Nanobody substitutions against a Solobacterium bis(5'-nucleosyl)-tetraphosphatase

The target is bis(5'-nucleosyl)-tetraphosphatase [asymmetrical] from Solobacterium: MKKEKSCGAIVYRKQEGVIQFLLIHQALGHWTFPKGHVEDGETEQQTAYREIIEETGVEVSFEDGFRVVNTYSPKEDTLKDVIFFLAQPIGGHEEPQPSEVSDVRWLTCVEAHAIITYPSDRALLKKAIDHIRLRGDWKEY

The starting nanobody, numbered sequentially like the target, is: QVQLQESGGGLVQPGGSLRLSCAASGSIDDSYPVGWYRQPPGKQREWVATIALTWLKLYADSVKGRFAISRDNAKNTVYLQMNDLKPEDTAVYYCNAPHDEEISWGQGTQVTVSS

Predicted structure:
Amino acid sequence: MKKEKSCGAIVYRKQEGVIQFLLIHQALGHWTFPKGHVEDGETEQQTAYREIIEETGVEVSFEDGFRVVNTYSPKEDTLKDVIFFLAQPIGGHEEPQPSEVSDVRWLTCVEAHAIITYPSDRALLKKAIDHIRLRGDWKEY
Amino acid sequence: QVQLQESGGGLVQPGGSLRLSCAASGSIDDSYPVGWYRQPPGKQREWVATIALTWLKLYADSVKGRFAISRDNAKNTVYLQMNDLKPEDTAVYYCNAPHDEEISWGQGTQVTVSS
């Protein structure tokens, strides 16, 4: 059994009182959260940070207390873990990675739920929303 | 198992219009987004537009303001209205609704914009 590991994050911001989530459109047709494979010597958050800036141009800061693992088999004899953190933007400019990403977009909760391709990613969105609400970290400023 | 079939392509002069159709052979759950893509001669396939449900519509920058995506659920059909066509819009156009990481592309429909 081969093992693969990817890391990414649900990146959110509050814009004019509305929570928005960062979504990418992959060249193969999927709307999803940014993520990618771990490289040698990286921690999980280092991988997530690198992949998010590579795919979206956005720099992020990770929140404590949110780490969700999705495990699935992408092909026979392979088991893949995808680790997701929760993050907020701290810099950069939205710029799709030309070879792999065709669009980078901030979407509201309703829009993100509607456009996300995979049910497992929609479930991740709900967990992120519940976490944000439970912690009370979302304040008007 | 839903098959999508593209139609409505043709030869058109610059500034002209065409309406492409993406017809589904079976019921499609409204929650699955449907996209239009195109492959220009000698280039890789690129995203053009996506519709989710009947109202969320996203476009690539190169076509924004000129193309309009829409959905008629009663007919299981998604449309791409293409206006103010330019030579760089020449391509084979495909529709697709990726699901569970399975993607299959149809034959597409050729759009040629030429003076």
């Amino acid at each position: 059994m081969k093992k693969e590991k990817s890391c990414g994050a649900i990146v959110y911001r509050k814009q004019e009182g509305v929570i928005q989530f960062l979504l990418i459109h992959q060249a193969l047709g999927h709307w999803t959260f940014p993520k990618g494979h771990v490289e040698d010597g990286e921690t999980e958050q280092q991988t997530a940070y690198r992949e998010i800036i590579e795919e979206t141009g956005v720099e992020v800061s990770f929140e404590d207390g949110f780490r969700v693992v999705n495990t699935y088999s992408p092909k026979e004899d392979t088991l893949k873990d995808v680790i997701f953190f929760l993050a907020q933007p701290i810099g950069g400019h939205e710029e799709p990675q030309p070879s792999e990403v065709s669009d980078v977009r901030w979407l509201t909760c309703v829009e993100a739920h509607a456009i996300i391709t995979y049910p497992s990613d929609r479930a991740l969105l709900k967990k992120a929303i519940d976490h944000i609400r439970l912690r009370g970290d979302w304040k008007e400023y | 198992q839903v098959q999508l079939q593209e139609s409505g392509g043709g030869l058109v002069q610059p500034g002209g219009s065409l309406r492409l159709s993406c017809a589904a052979s079976g019921s499609i759950d409204d929650s699955y987004p449907v996209g239009w893509y195109r492959q220009p001669p000698g280039k890789q396939r690129e995203w053009v537009a996506t519709i989710a449900l009947t109202w969320l519509k996203l476009y690539a920058d190169s076509v924004k303001g000129r193309f309009a995506i829409s959905r008629d659920n009663a007919k299981n059909t998604v449309y791409l209205q293409m206006n103010d066509l330019k030579p760089e819009d020449t391509a084979v156009y495909y529709c697709n609704a990726p699901h569970d990481e399975e993607i299959s592309w149809g034959q597409g429909t050729q759009v040629t914009v030429s003076s």

All structures and effects described here come from computational predictions of the binding interface, not from measurements.

1. What happens when the starting nanobody, the initial reference, receives L56G in CDR2 and D100G in CDR3? Result: Predicted binding is reduced. L56 lies against target E111 and I115, whereas glycine only grazes I115. Position 100 makes little contact either way. New contacts elsewhere, including binder Y32 with target R122, do not compensate. Losing the leucine's packing is a plausible cause, though the substitutions are tested together.

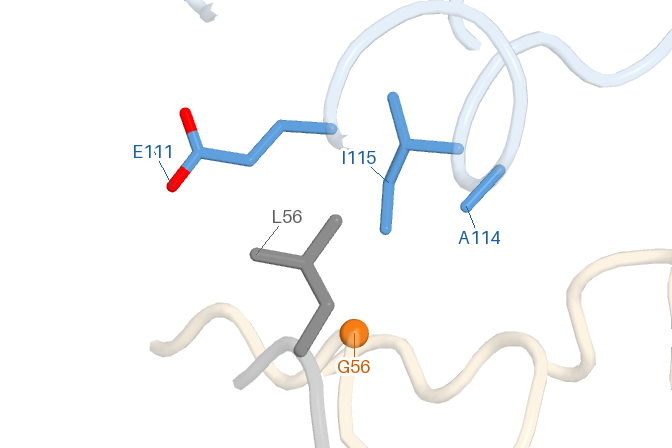
L56G beside target E111, A114 and I115, with the old side chain gray, the new one orange and target residues blue. Each close-up shows one of several predicted models, with close polar atoms joined by dashes; the text goes by what most predictions agree on, which may be fewer bonds.

2. How does A52L, a larger side chain in CDR2, affect binding? Result: Predicted affinity is much lower. A52 sits against A114 and I115 on a target helix, and with leucine the complex cannot be modelled with confidence. The space probably fits a methyl group and little more.

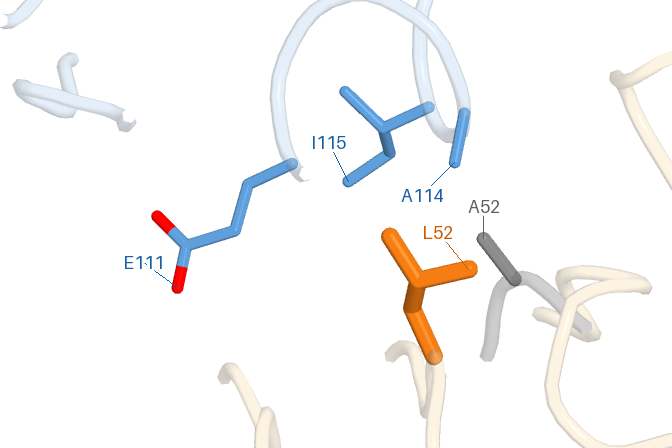
A52L with target E111, A114 and I115.

3. What does Y59I do in CDR2? Result: Predicted binding is essentially unchanged, and tyrosine stays. Position 59 hydrogen-bonds to target R105 through its own backbone, which isoleucine does equally well. Binder K64 no longer lies close to the similarly charged R105, but this brings no clear benefit.

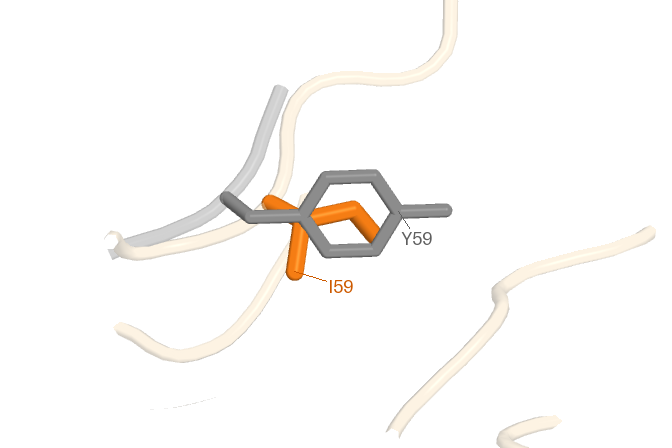
Y59I, with no target residue near enough to show.

4. What follows from replacing two prolines, with P33I in CDR1 and P98V in CDR3? Result: Predicted affinity increases, and this variant becomes the reference. Both prolines only brush the target, while I33 packs against target I115 and V98 against target T117. The branched hydrophobic side chains seem to fill the interface better, even though binder T50 loses its hydrogen bond to target W31. Neither substitution can be credited alone.

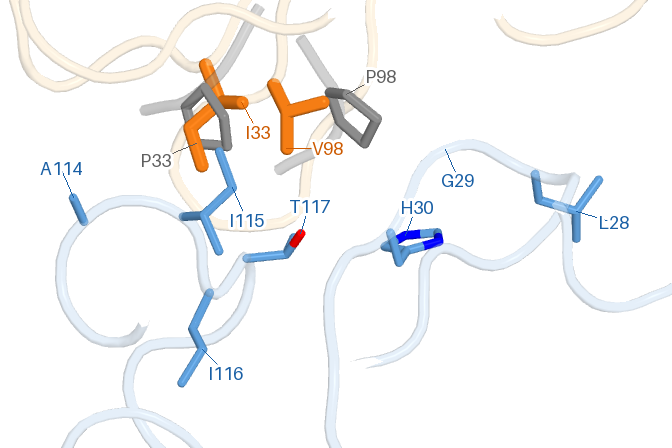
P33I and P98V with target L28 to H30 and A114 to T117.

5. How does the reference respond to H99R in CDR3? Result: The variant is predicted to bind much better and is the new reference. Neither histidine nor arginine holds a steady contact with the target. New packing appears elsewhere: binder I33 with target T117, binder T50 with target W31, and binder W55 with target A114. The effect may be indirect, perhaps through the way the loop settles.

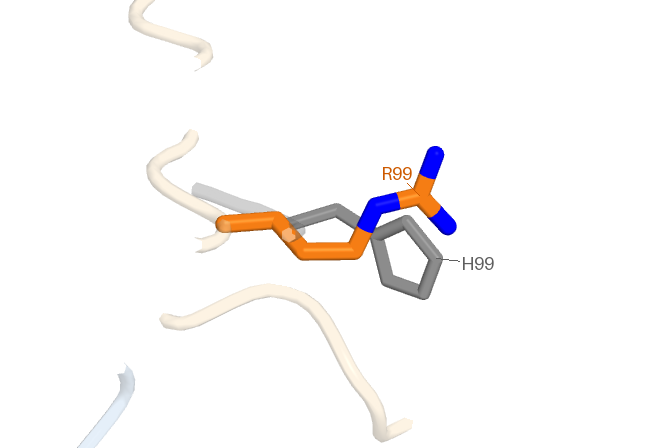
H99R, with no target residue within drawing range.

6. What is the effect of A52M, a long, flexible side chain in CDR2? Result: It is predicted to weaken binding greatly. The alanine's fit against target A114 and I115 gives way to a complex with no reliable placement. Methionine fares like leucine, suggesting that size is the obstacle regardless of flexibility.

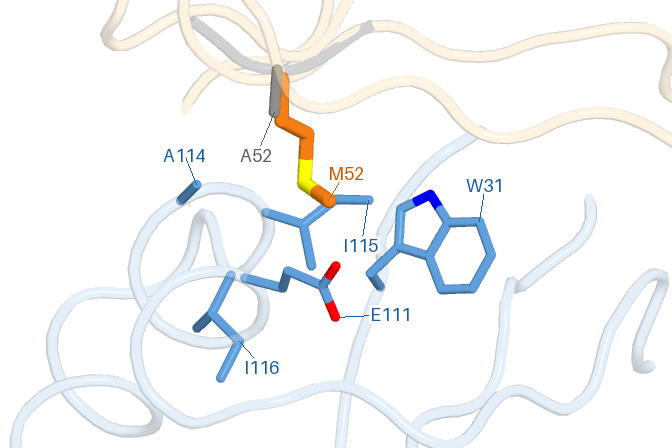
A52M overlaid on the reference pose, with target W31, E111, A114, I115 and I116.

7. What does an aromatic ring do in CDR2, with L58Y? Result: Predicted affinity decreases sharply. Tyrosine keeps the leucine's contacts with target W31, R105 and I115 and also reaches L107. However, binder I33, A52 and W55 lose their packing on target T117, A114 and E111, respectively. The ring may push the neighboring binder surface away from the helix.

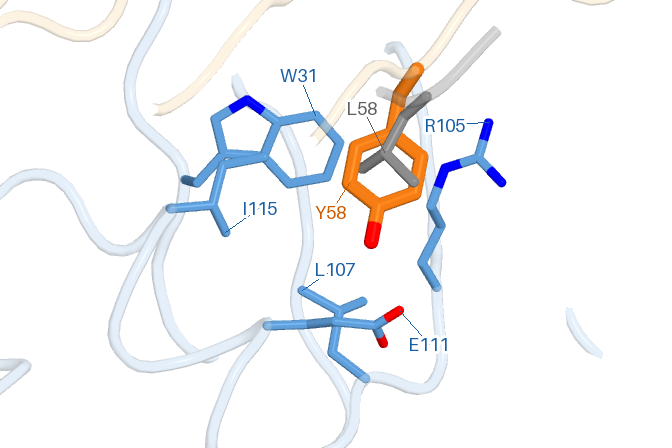
L58Y with target W31, R105, L107, E111 and I115.

8. Does the isomer swap L56I in CDR2 matter? Result: Predicted binding is greatly reduced. Isoleucine still meets target E111 but trades I115 for A114. Binder W55 loses target E111 and A114, and binder I33 loses target T117. Branching closer to the backbone appears to give the wrong shape for reaching I115, despite equal size and similar hydrophobicity.

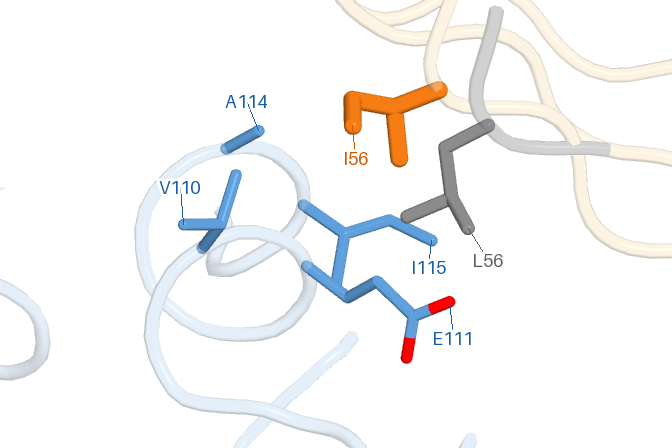
L56I with target V110, E111, A114 and I115.

9. What happens when L53K puts a charge into CDR2? Result: Predicted affinity is higher, and the substitution joins the reference. Lysine rests on target A114 just as leucine does, which its hydrocarbon stem allows. No new salt bridge appears, so the contacts leave the gain unexplained.

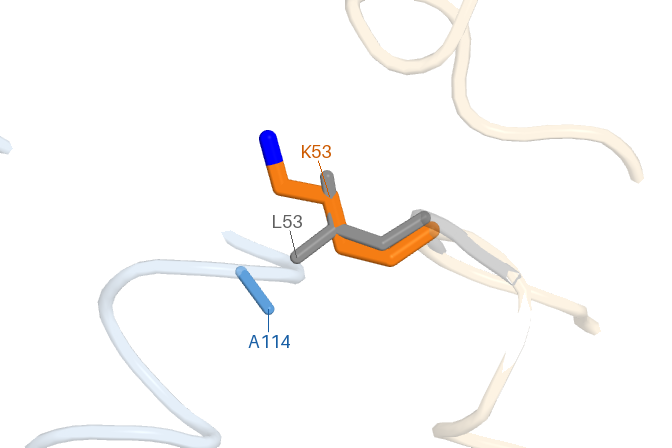
L53K next to target A114.

10. How do T50V and W55F act together in CDR2? Result: The variant is predicted to bind much worse. Valine preserves the threonine's packing on target W31 and I115. Phenylalanine keeps target V110 and A114 but loses the tryptophan's contact with E111. CDR3 also loosens: binder N96 and D100 lose hydrogen bonds to the backbone of target L28 and T117, respectively. The smaller ring may be responsible, but T50V could contribute.

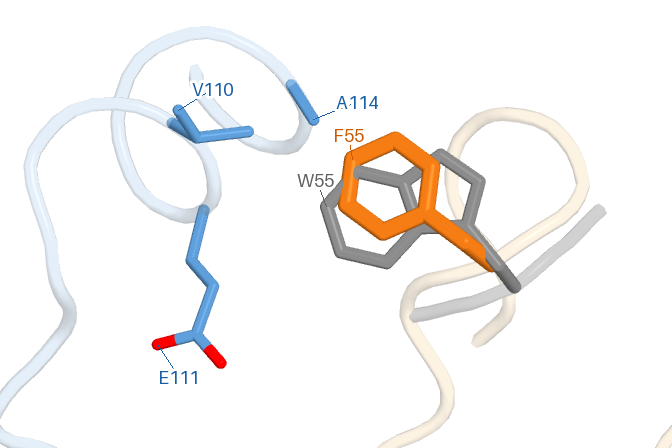
W55F with target V110, E111 and A114.

11. What does the extra carbon of V34I do in CDR1? Result: Predicted affinity stays about the same, so valine is kept. Neither residue touches the target consistently. The backbone hydrogen bond between binder D100 and target T117 disappears at no evident cost.

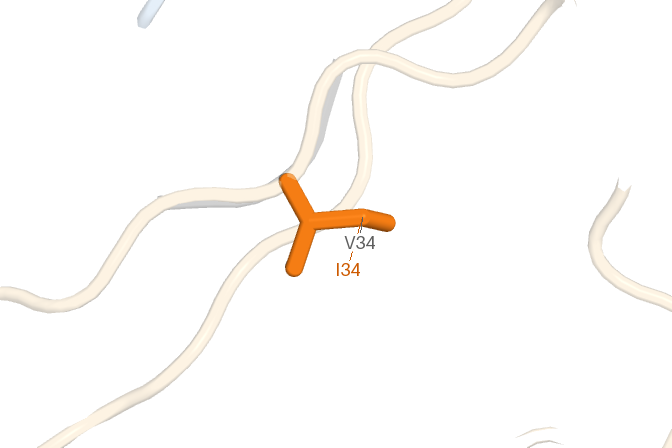
V34I, with no target residue close enough to appear.

12. What comes of pairing W55L with Y59V in CDR2? Result: Predicted affinity is far lower. W55 covers target V110, E111 and A114, while leucine makes no lasting contact. Binder I33 also loses target T117, and binder I103 loses target L28. V59 retains the backbone bond to target R105, so the missing tryptophan is the likelier cause, though this variant does not isolate it.

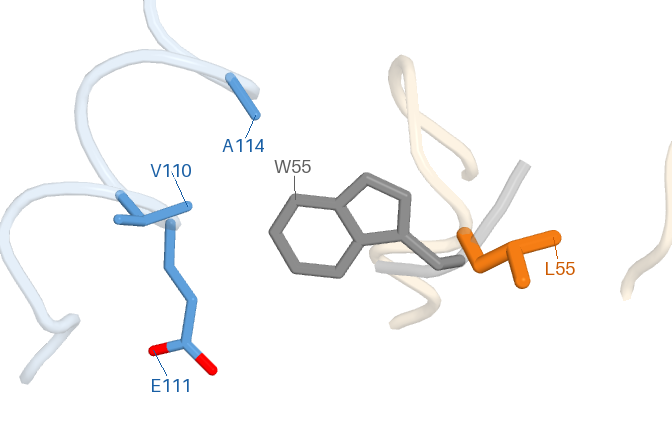
W55L with target V110, E111 and A114.

13. How does W55Y in CDR2 fare as a single substitution? Result: Predicted binding is reduced. Tyrosine only skims target V110 and A114 and misses E111. Together with the phenylalanine and leucine variants, this suggests that the helix needs the broad double ring of tryptophan.

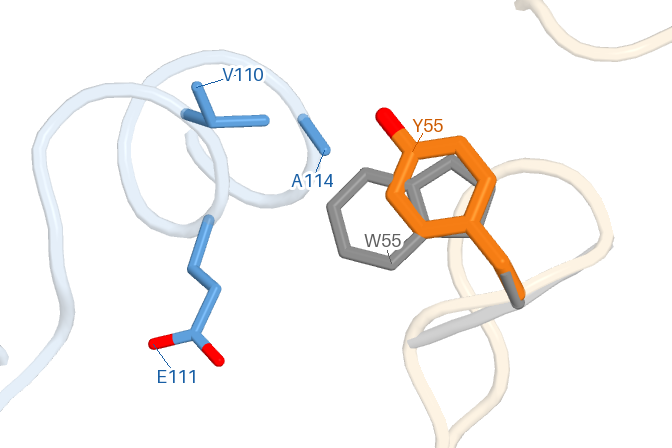
W55Y with target V110, E111 and A114.

14. What is the effect of removing a CDR3 charge with D100S? Result: Predicted binding is about unchanged, and aspartate remains. Serine gives up the packing on target P119 but keeps the hydrogen bonds to target H30 and T117. These use the binder's backbone, which probably explains why the side chain matters little.

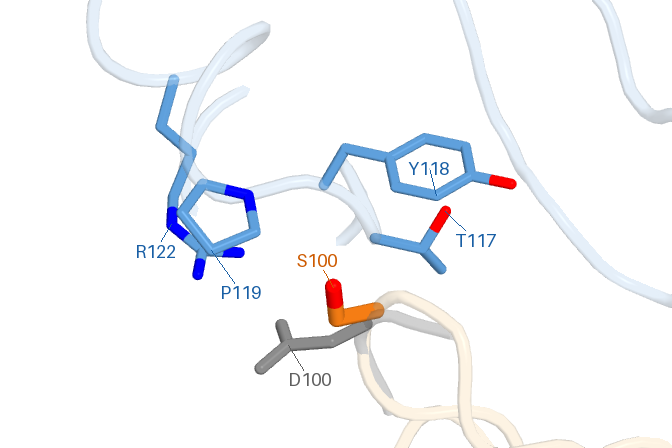
D100S with target T117, Y118, P119 and R122.

15. What happens when R99S shortens a CDR3 side chain? Result: Predicted affinity holds roughly level, and the reference keeps arginine. Arginine has no stable target contact, and serine lightly touches target H30 and T117. Binder D100 exchanges its hydrogen bonds to those residues for packing on target Y118, and binder V98 loses target T117. Since serine does about as well, the earlier gain from H99R may owe more to removing histidine than to adding a positive charge.

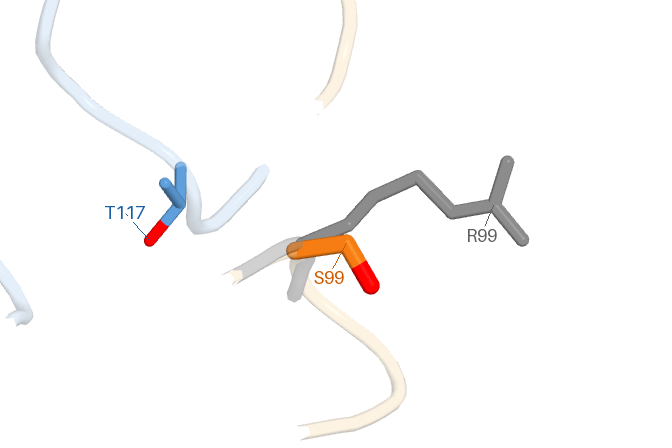
R99S beside target T117.

16. What does D100G do on its own in CDR3? Result: Predicted binding is effectively unchanged, and the substitution is not adopted. Like serine, glycine loses target P119 but maintains the backbone bonds to target H30 and T117. This points to L56G as the cause of the loss in variant 1, although the reference has changed since then.

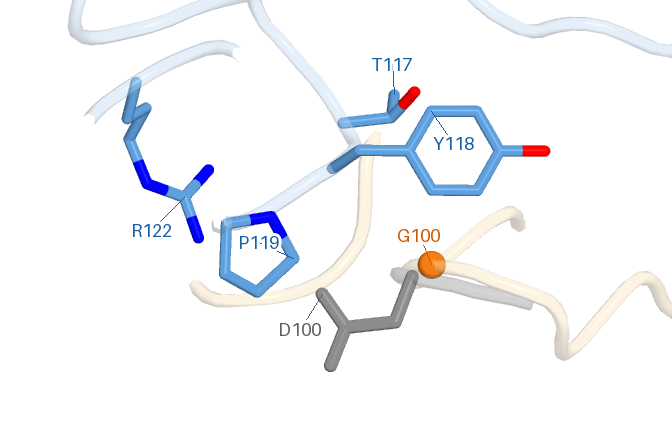
D100G with target T117, Y118, P119 and R122.

17. How does L58W affect CDR2's fit to the target? Result: It is predicted to weaken binding severely. Leucine nestles against target W31, R105 and I115, but tryptophan yields no dependable model of the complex. As with tyrosine, the ring is probably too bulky for this site.

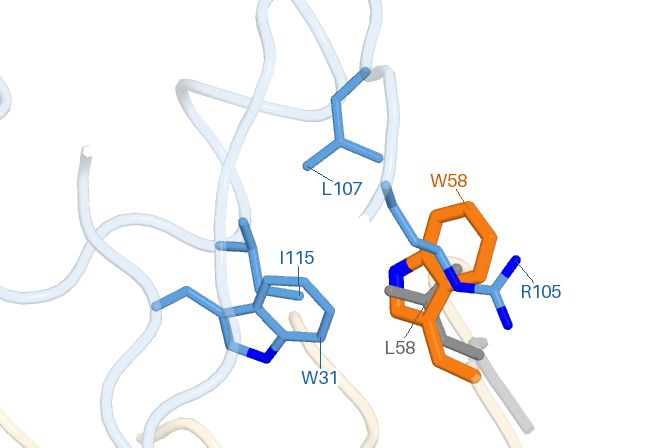
L58W with target W31, R105, L107 and I115.

The best design is variant 9, which carries P33I, L53K, P98V and H99R. It is predicted to bind much better than the starting nanobody, with a confidently modelled interface.

Its sequence is: QVQLQESGGGLVQPGGSLRLSCAASGSIDDSYIVGWYRQPPGKQREWVATIAKTWLKLYADSVKGRFAISRDNAKNTVYLQMNDLKPEDTAVYYCNAVRDEEISWGQGTQVTVSS

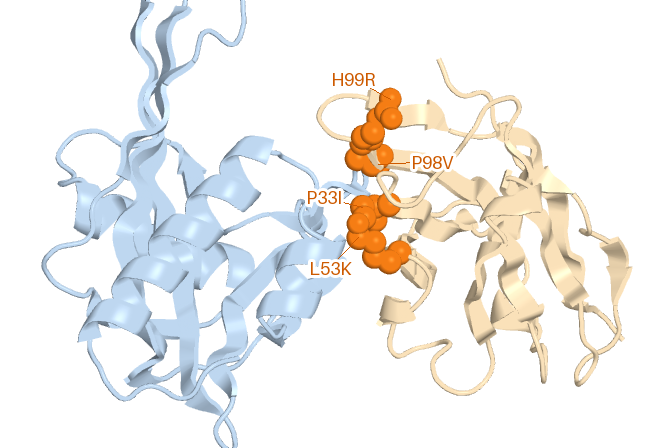
The final complex, with the target pale blue, the binder pale orange and the substituted side chains as orange spheres.

What does this target want from a binder? The predictions favor closely fitted, mostly hydrophobic packing on target helix residues V110, E111, A114 and I115 and on nearby W31. In the binder's CDR2, that means a small alanine at 52, a broad tryptophan at 55 and leucines at 56 and 58. Lysine is preferred to leucine at 53. Binder I33 and V98, favored as a pair over prolines, extend the packing across target I115, T117, G29 and H30. Framework Y37 and W47 meet target H25, and CDR3 residues E101 and I103 cover target Y118, L28 and H30, though these binder positions are untested.

Binder positions 59 and 100 hydrogen-bond through their backbones and tolerate other side chains, while 99 does better with arginine or serine than with histidine. The predictions argue against larger residues at 52, aromatic rings at 58, smaller replacements for W55, and isoleucine or probably glycine at 56.